# Editing a nanobody against Helicobacter thioredoxin

A tryptophan stands out on the surface of Helicobacter thioredoxin, just ahead of the cysteine pair that thioredoxins use to reduce disulfides. This protein is our target, and the binder is a 117-residue nanobody. Every structure and binding effect described here is computed rather than measured.

Target sequence: MIENIDSKRFYEVIKQGCVVVDFSAPWCPDCRAIDPMLEVLAQEFAGKITIFKVSFDTQTHLKDELNIRKIPTLIFYKDGKEVGERLIEPHSIESIRSAFNTLL

Starting nanobody: QLQLVESGGGLVQAGGSMRLSCAASGSVRTIVSGWHRQAPGKQRELVAAIYGGELFYDDSVKGRFTISRDNTKNTVYLQMNSLKVEDTAVYYCARYLLDDDGWYFYWGQGTQVTVSS

Co-folded model of the target and the binder:
Amino acid sequence: MIENIDSKRFYEVIKQGCVVVDFSAPWCPDCRAIDPMLEVLAQEFAGKITIFKVSFDTQTHLKDELNIRKIPTLIFYKDGKEVGERLIEPHSIESIRSAFNTLL
Amino acid sequence: QLQLVESGGGLVQAGGSMRLSCAASGSVRTIVSGWHRQAPGKQRELVAAIYGGELFYDDSVKGRFTISRDNTKNTVYLQMNSLKVEDTAVYYCARYLLDDDGWYFYWGQGTQVTVSS
């Protein structure tokens, strides 16, 4: 199960380990399309990668600070540092899994 | 620029009904229309949204609230029935536009809804 977090918790959870943050909204069809993919990957990478979800339309200060303009957007963190390329509007579980493997 | 004006808020007894209105001025085509609320000491939360013909409602308001729109008046409504004290909040309408660079959010100034027991 993927936890929905606010901006305060966002800055706490990214400090340590391998963390993936999904900027999403419930009205967004593309976001709903990848939700089951992220649940599968959360199980597949349990103990190695933790996934969190942030509401794009309620955490407006955070999305502006991070310059997130499209959803779904996945951002990858390793020990407090954004790493690699963001995945913007990904469509396939394989592209997301590949990014997860790169994060490790 | 898009300006949003909410109206219809106020004081209502629990079990009562209220309709909020959000009129937009400007000719920019909105992709998503929504209502958010912020209760005292809480963060703003999405209540309801329209995206194309698809409707979303937060679980706490399903069956009690209805979002709708009148495109001829460029106005979005939130019909709130069976109101509870926990629905007390400032309600904000929002319109989201999409261009090549991504989503742009426009917010109303908010209207207070107070539900008394």

Numbering runs sequentially along each chain and follows no antibody scheme. In the starting model, the target's Trp27 lies against the binder's Val32 in CDR1, Ala49 and Tyr51 in CDR2, and Tyr96 and Trp103 in CDR3. CDR3 also reaches the target's Asp57 and a basic loop carrying Arg69 and Lys70. Both chains have a Phe56. Each mutant is built on and compared with the current lead, initially the starting nanobody.

## Y96N+D101K+G102H

The binder's Tyr96 rests against the target's Trp27 and Asp57 and hydrogen-bonds to the latter, while Asp101 and Gly102 only graze the target's Arg69 and Lys70. Replacing all three gives a large predicted loss, with no reliable model of the complex. Asparagine may cover Trp27 poorly, and the basic loop may repel lysine, but these effects cannot be separated.

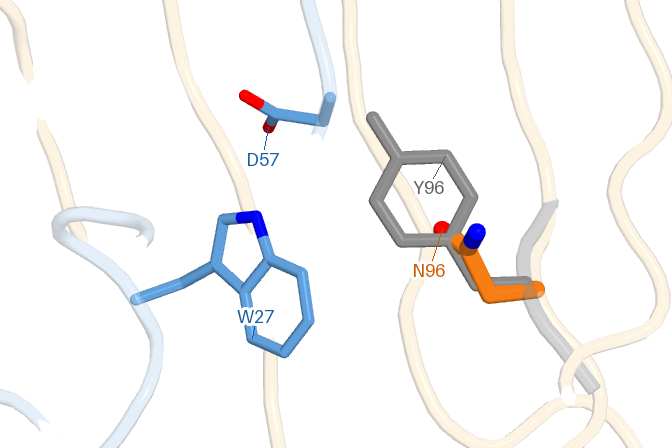
Y96N overlaid on the earlier design's pose, with the old side chain gray, the new one orange, and target Trp27 and Asp57 blue. Throughout, dashed lines are the polar contacts of just the one model drawn; only those that persist from model to model count as bonds in the text.

## F105H

Phe105 in CDR3 lies against the target's Phe56, Asp57, Thr60 and Lys63. Histidine is predicted to impair binding severely, and the mutant has no dependable placement. Its polar ring may fit this patch badly, though no contacts are available to show why.

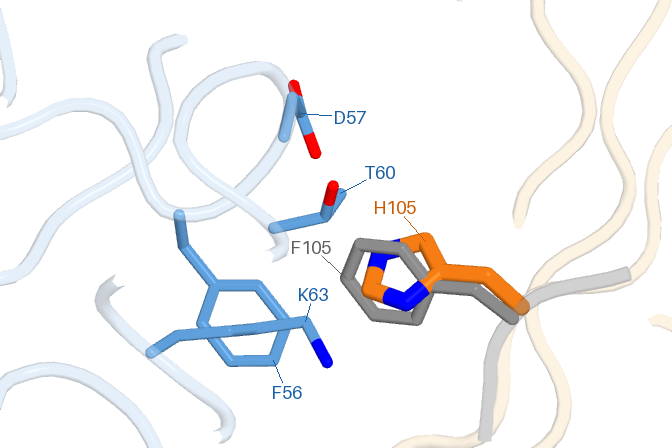
F105H beside target Phe56, Asp57, Thr60 and Lys63.

## Y51R

Tyr51 in CDR2 contacts the target's Trp27 and Pro29. Arginine is predicted to improve binding, and this mutant becomes the current lead.

Arg51 keeps the Pro29 contact and hydrogen-bonds to the backbone of Trp27, although the binder's Tyr96 loses its bond to the target's Asp57. A long, flexible donor probably suits this spot because it can lie along the proline while reaching a backbone carbonyl.

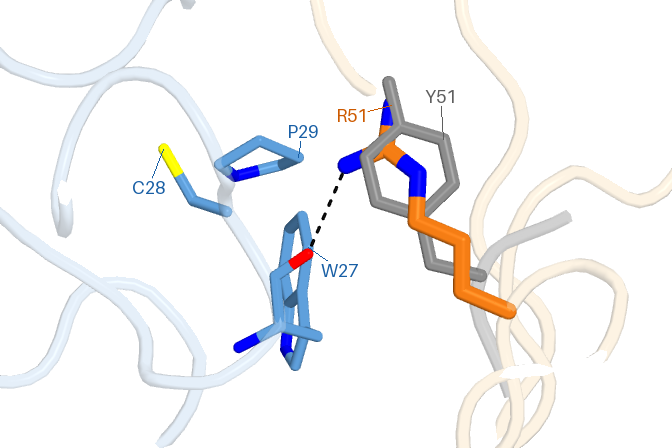
Y51R beside target Trp27, Cys28 and Pro29.

## L55T+Y104T+F105Q

Leu55 in CDR2 has no lasting contact with the target. In CDR3, Tyr104 leans on the target's Arg69, and Phe105 covers the patch around Asp57. Together the edits bring a predicted gain, and all are carried forward.

Neither threonine steadily touches the target, while Gln105 exchanges the ring's packing for a hydrogen bond to the Asp57 backbone. The bond from Tyr96 to Asp57 also returns. Position 105 evidently need not be aromatic in this setting, but no single edit can take the credit.

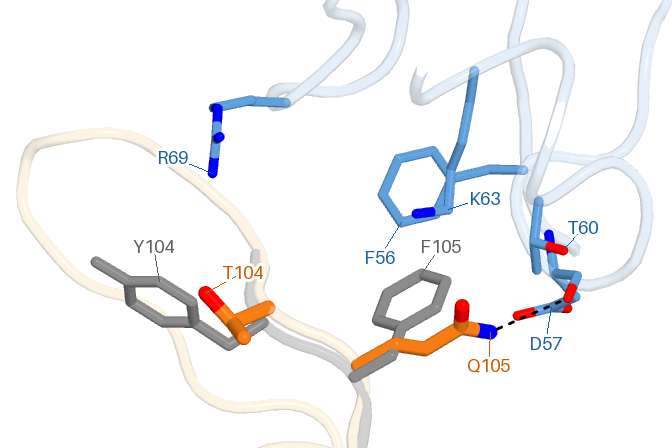
F105Q and Y104T with target Phe56, Asp57, Thr60, Lys63 and Arg69.

## D101G

Asp101 in CDR3 brushes the target's Arg69 and Lys70. Removing its side chain is predicted to be neutral, so the current lead stays. Glycine makes equally faint contact, and the framework's Gln43 gains packing against the target's Asp6. The charge at 101 seems to contribute little despite its basic neighbors.

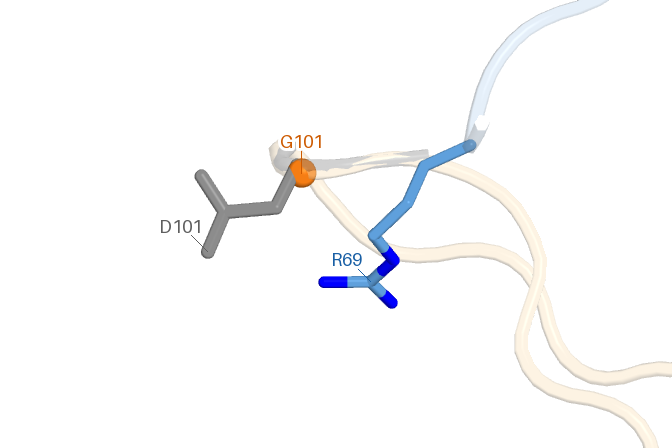
D101G near target Arg69.

## Y96R+D100P+D101P

The binder's Tyr96 now contacts the target's Trp27 and Phe56 and bonds to Asp57, while Asp100 and Asp101 skim the basic loop. This combination is predicted to be strongly deleterious, and no convincing complex emerges. Arginine may bury a charge among aromatic rings, and consecutive prolines may distort CDR3.

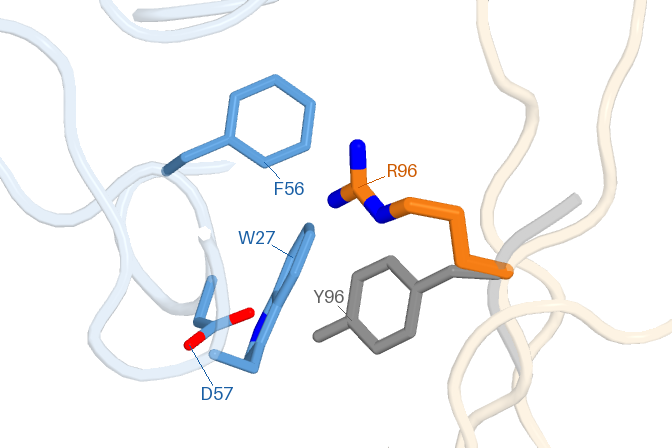
Y96R overlaid on the earlier design's pose, with target Trp27, Phe56 and Asp57.

## F56V+Y96R+W103V

The binder's Phe56, in CDR2, meets the target's Pro26, Trp27 and Arg32. Tyr96 and Trp103 both touch the target's Trp27 and Phe56, and Trp103 pairs backbone to backbone with Arg69. A large predicted loss follows, without a trustworthy pose. Removing three aromatic side chains at once probably strips away much of the surface enclosing Trp27.

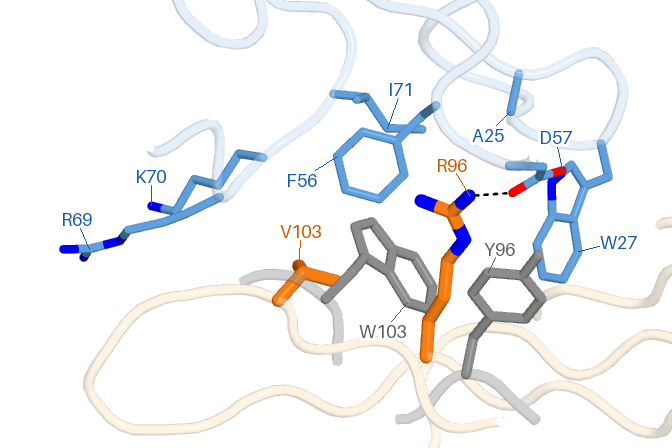
W103V and Y96R with target residues including Trp27, Phe56, Asp57 and Arg69.

## I31E+Y96E

Ile31 in CDR1 makes no persistent target contact, whereas Tyr96 sits against the target's Trp27, Phe56 and Asp57. The two glutamates are predicted to impair binding greatly, leaving the binder's position uncertain. An acid at 96 would plausibly clash in character with both the rings and the acidic Asp57, though I31E may also contribute.

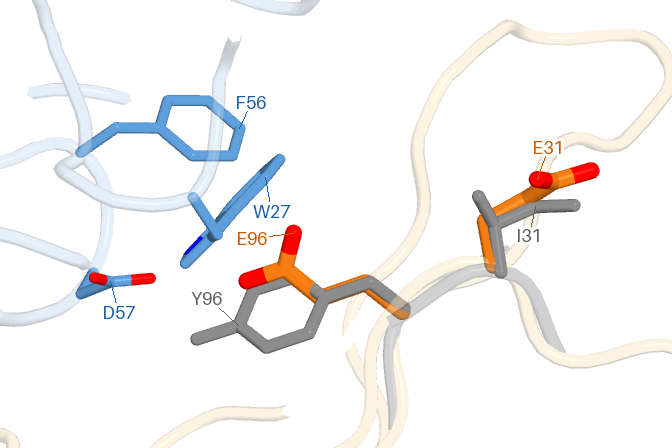
Y96E and I31E overlaid on the earlier design's pose, with target Trp27, Phe56 and Asp57.

## R51Y+G102D

The binder's Arg51 bonds to the target's Trp27 backbone and touches Pro29, while Gly102 lies at the fringe of the basic loop. The pair of edits produces a large predicted loss.

Tyr51 contacts Trp27 and Pro29 without the hydrogen bond, Asp102 presses against the target's Arg69, and the binder's Phe56 loses touch with Trp27 and Arg32. Undoing the beneficial Y51R probably explains part of the loss.

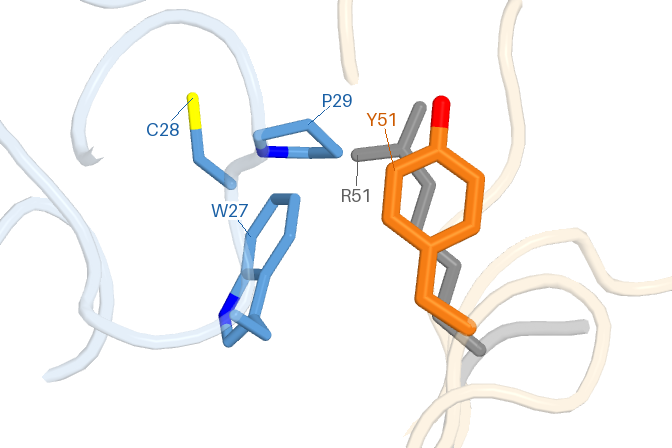
R51Y beside target Trp27, Cys28 and Pro29.

## F56Y

This edit adds a hydroxyl to the binder's Phe56, which touches the target's Pro26, Trp27 and Arg32. Predicted binding is essentially unchanged, and the edit is not kept. Tyr56 retains only the Pro26 contact, suggesting that the others are dispensable or compensated.

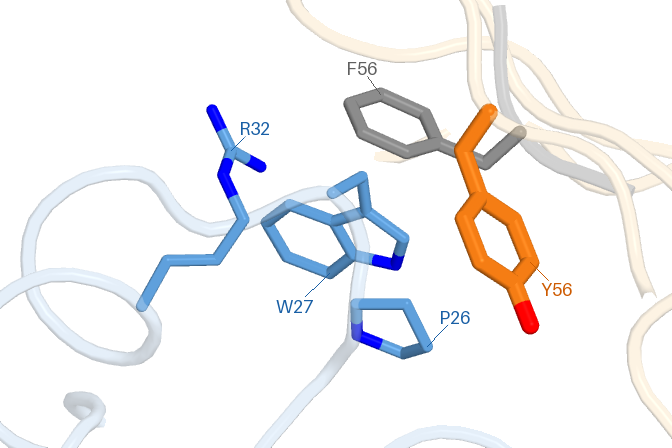
Binder edit F56Y with target Pro26, Trp27 and Arg32.

## A49G+F56I+W103D

The binder's Ala49, Phe56 and Trp103 all border the target's Trp27, and Trp103 also meets the target's Phe56 and Arg69. Changing them together is predicted to be highly deleterious, and no credible pose results. Each edit reduces nonpolar surface, and aspartate adds a charge beside aromatic rings, so the damage may be shared.

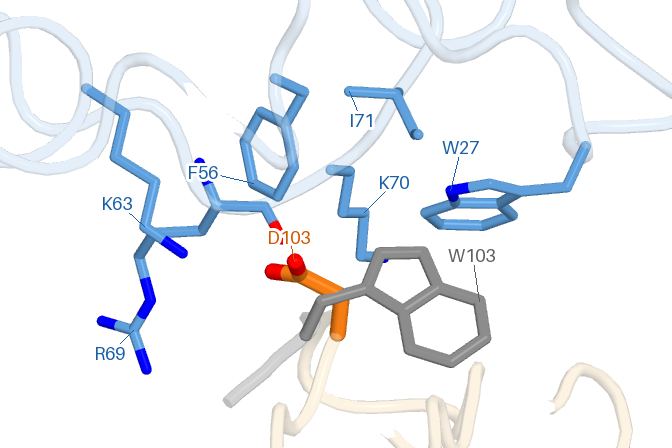
W103D with target Trp27, Phe56, Lys63, Arg69, Lys70 and Ile71.

## Y96L

Here the binder's Tyr96, with its packing against the target's Trp27 and Phe56 and its bond to Asp57, changes alone. Leucine is predicted to be neutral, and the current lead keeps tyrosine.

Leu96 touches both rings but loses the hydrogen bond, while the binder's Gln105 gains one to the target's Lys63. Nonpolar packing thus seems to matter more here than the hydroxyl. That reading fits the losses with asparagine, arginine and glutamate, although each came with other edits.

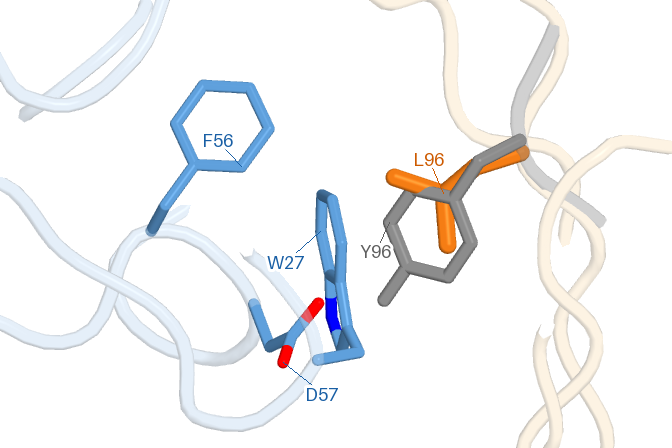
Y96L beside target Trp27, Phe56 and Asp57.

## G102D

Gly102 in CDR3 hardly reaches the target's Arg69 and Lys70. Aspartate is predicted to impair binding and is not adopted.

Yet Asp102 packs against Arg69 and forms salt bridges with both basic residues. The binder's Asp101 backbone and Gln105 also gain hydrogen bonds, to the target's Lys70 and Lys63 respectively. These contacts do not explain the loss. Perhaps the loop needs glycine's backbone freedom, or the salt bridges fail to repay the cost of shedding water.

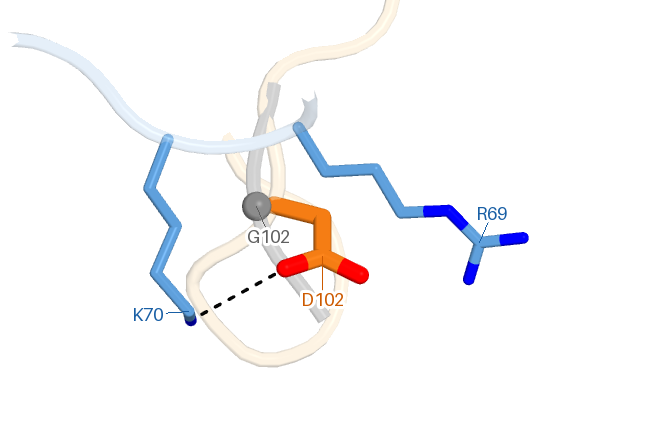
G102D beside target Arg69 and Lys70.

## G102D+Q105K

The binder's Gly102 skirts the basic loop, and Gln105 bonds to the target's Asp57 backbone. This mutant shows a large predicted loss and cannot be placed reliably. Since G102D alone costs less, Lys105 probably adds harm, possibly through repulsion from the target's Lys63.

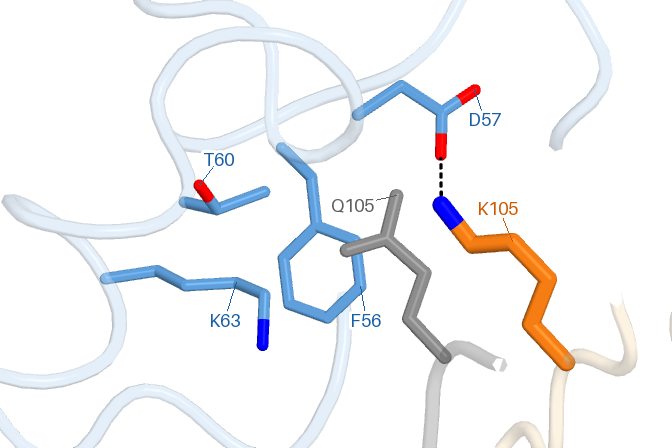
Q105K with target Phe56, Asp57, Thr60 and Lys63.

## L97S+D101L

In CDR3, Leu97 has no stable target contact, and Asp101 only grazes the target's Arg69 and Lys70. The combination is predicted to be beneficial and becomes the current lead.

Ser97 still makes no lasting contact, and Leu101 remains peripheral. The framework's Gln43 gains packing against the target's Asp6, but it does so in the neutral D101G mutant too. The contacts leave the gain unexplained, and an effect on loop shape is one possibility.

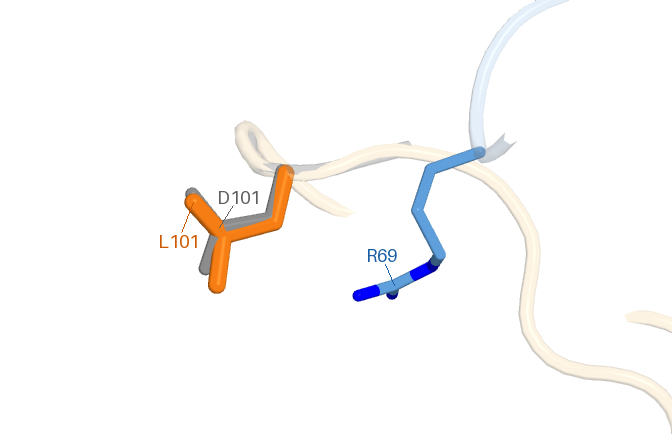
D101L near target Arg69.

## L101G

The binder's new Leu101 lightly touches the target's Arg69 and Lys70. Glycine brings no appreciable predicted change, so leucine stays. Contact remains just as faint. Because glycine matches both aspartate and leucine at this position, L97S is the likelier source of the preceding gain.

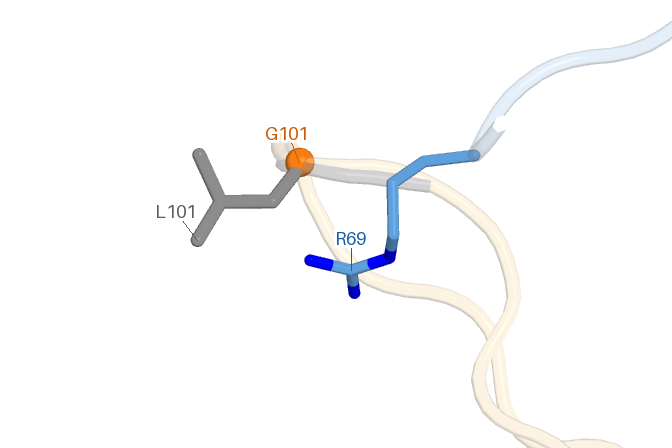
L101G near target Arg69.

## V32M+Y96F+W103V

The binder's Val32, Tyr96 and Trp103 all lie against the target's Trp27. Tyr96 also bonds to Asp57, while Trp103 touches the target's Phe56 and bonds through its backbone to Arg69. The edits are predicted to impair binding sharply, and no well-defined complex remains.

Given that leucine is tolerated at 96, phenylalanine seems the least likely cause. A cavity left by Trp103 or crowding by methionine is more plausible.

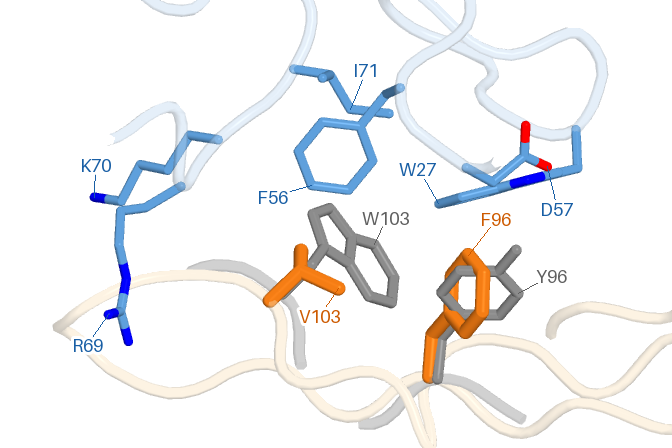
W103V and Y96F with target Trp27, Phe56, Asp57, Arg69, Lys70 and Ile71.

## F56Y in the L97S+D101L background

The binder's Phe56 still contacts the target's Pro26, Trp27 and Arg32. Tyrosine is again predicted to be neutral, leaving the current lead in place. As before, only the Pro26 contact persists, so either ring appears adequate.

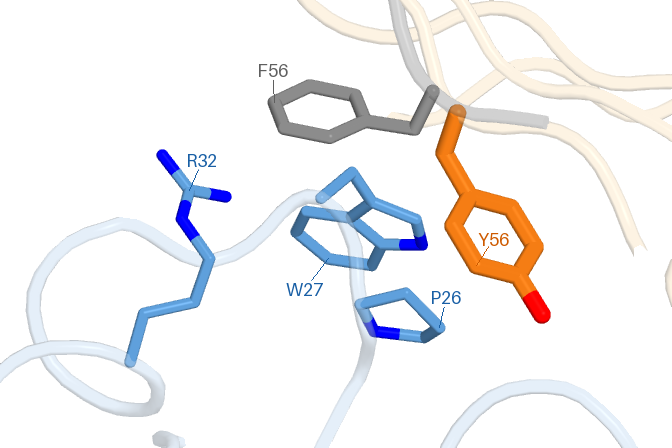
Binder edit F56Y beside target Pro26, Trp27 and Arg32.

## The final design

The best design overall carries Y51R+L55T+L97S+D101L+Y104T+F105Q and shows a large predicted gain over the start.

Final sequence: QLQLVESGGGLVQAGGSMRLSCAASGSVRTIVSGWHRQAPGKQRELVAAIRGGETFYDDSVKGRFTISRDNTKNTVYLQMNSLKVEDTAVYYCARYSLDDLGWTQYWGQGTQVTVSS

Its confidently modelled interface retains the hydrogen bonds from Arg51 and Gln105 to the target's backbone. The binder's His36 also touches the target's Asp57, while the target's Arg69 forms a salt bridge with the binder's Asp99 and a hydrogen bond with Thr104.

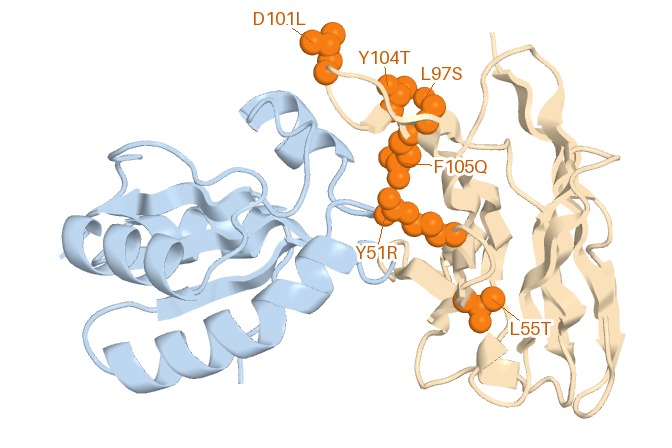
The final complex, with the target pale blue, the binder pale orange, and side chains that differ from the start as orange spheres.

## What this target wants from a binder

The predictions favor a nonpolar enclosure for the target's Trp27, supplied by the binder's Val32, Ala49, Phe56, Tyr96 and Trp103. Binder position 96 accepts tyrosine or leucine, and position 56 accepts phenylalanine or tyrosine. Trp103 appears worth keeping, though it is never edited alone.

Around this core, they favor flexible donors that reach the target's backbone: arginine at 51 and, on less direct evidence, glutamine at 105. The best model also keeps the binder's Glu54 paired with the target's Arg32, and its Gln43 bonded to the target's Asp6 and Gln59. Within CDR3, glycine is preferred to aspartate at 102, serine probably helps at 97, and position 101 tolerates aspartate, glycine or leucine.

The predictions argue against histidine, and probably lysine, at 105. They also disfavor combinations that put a charged or small polar residue at 96 or remove several rings around Trp27. Nearby opposite charges are an unreliable guide, since aspartate at 102 makes the expected salt bridges and still lowers predicted binding.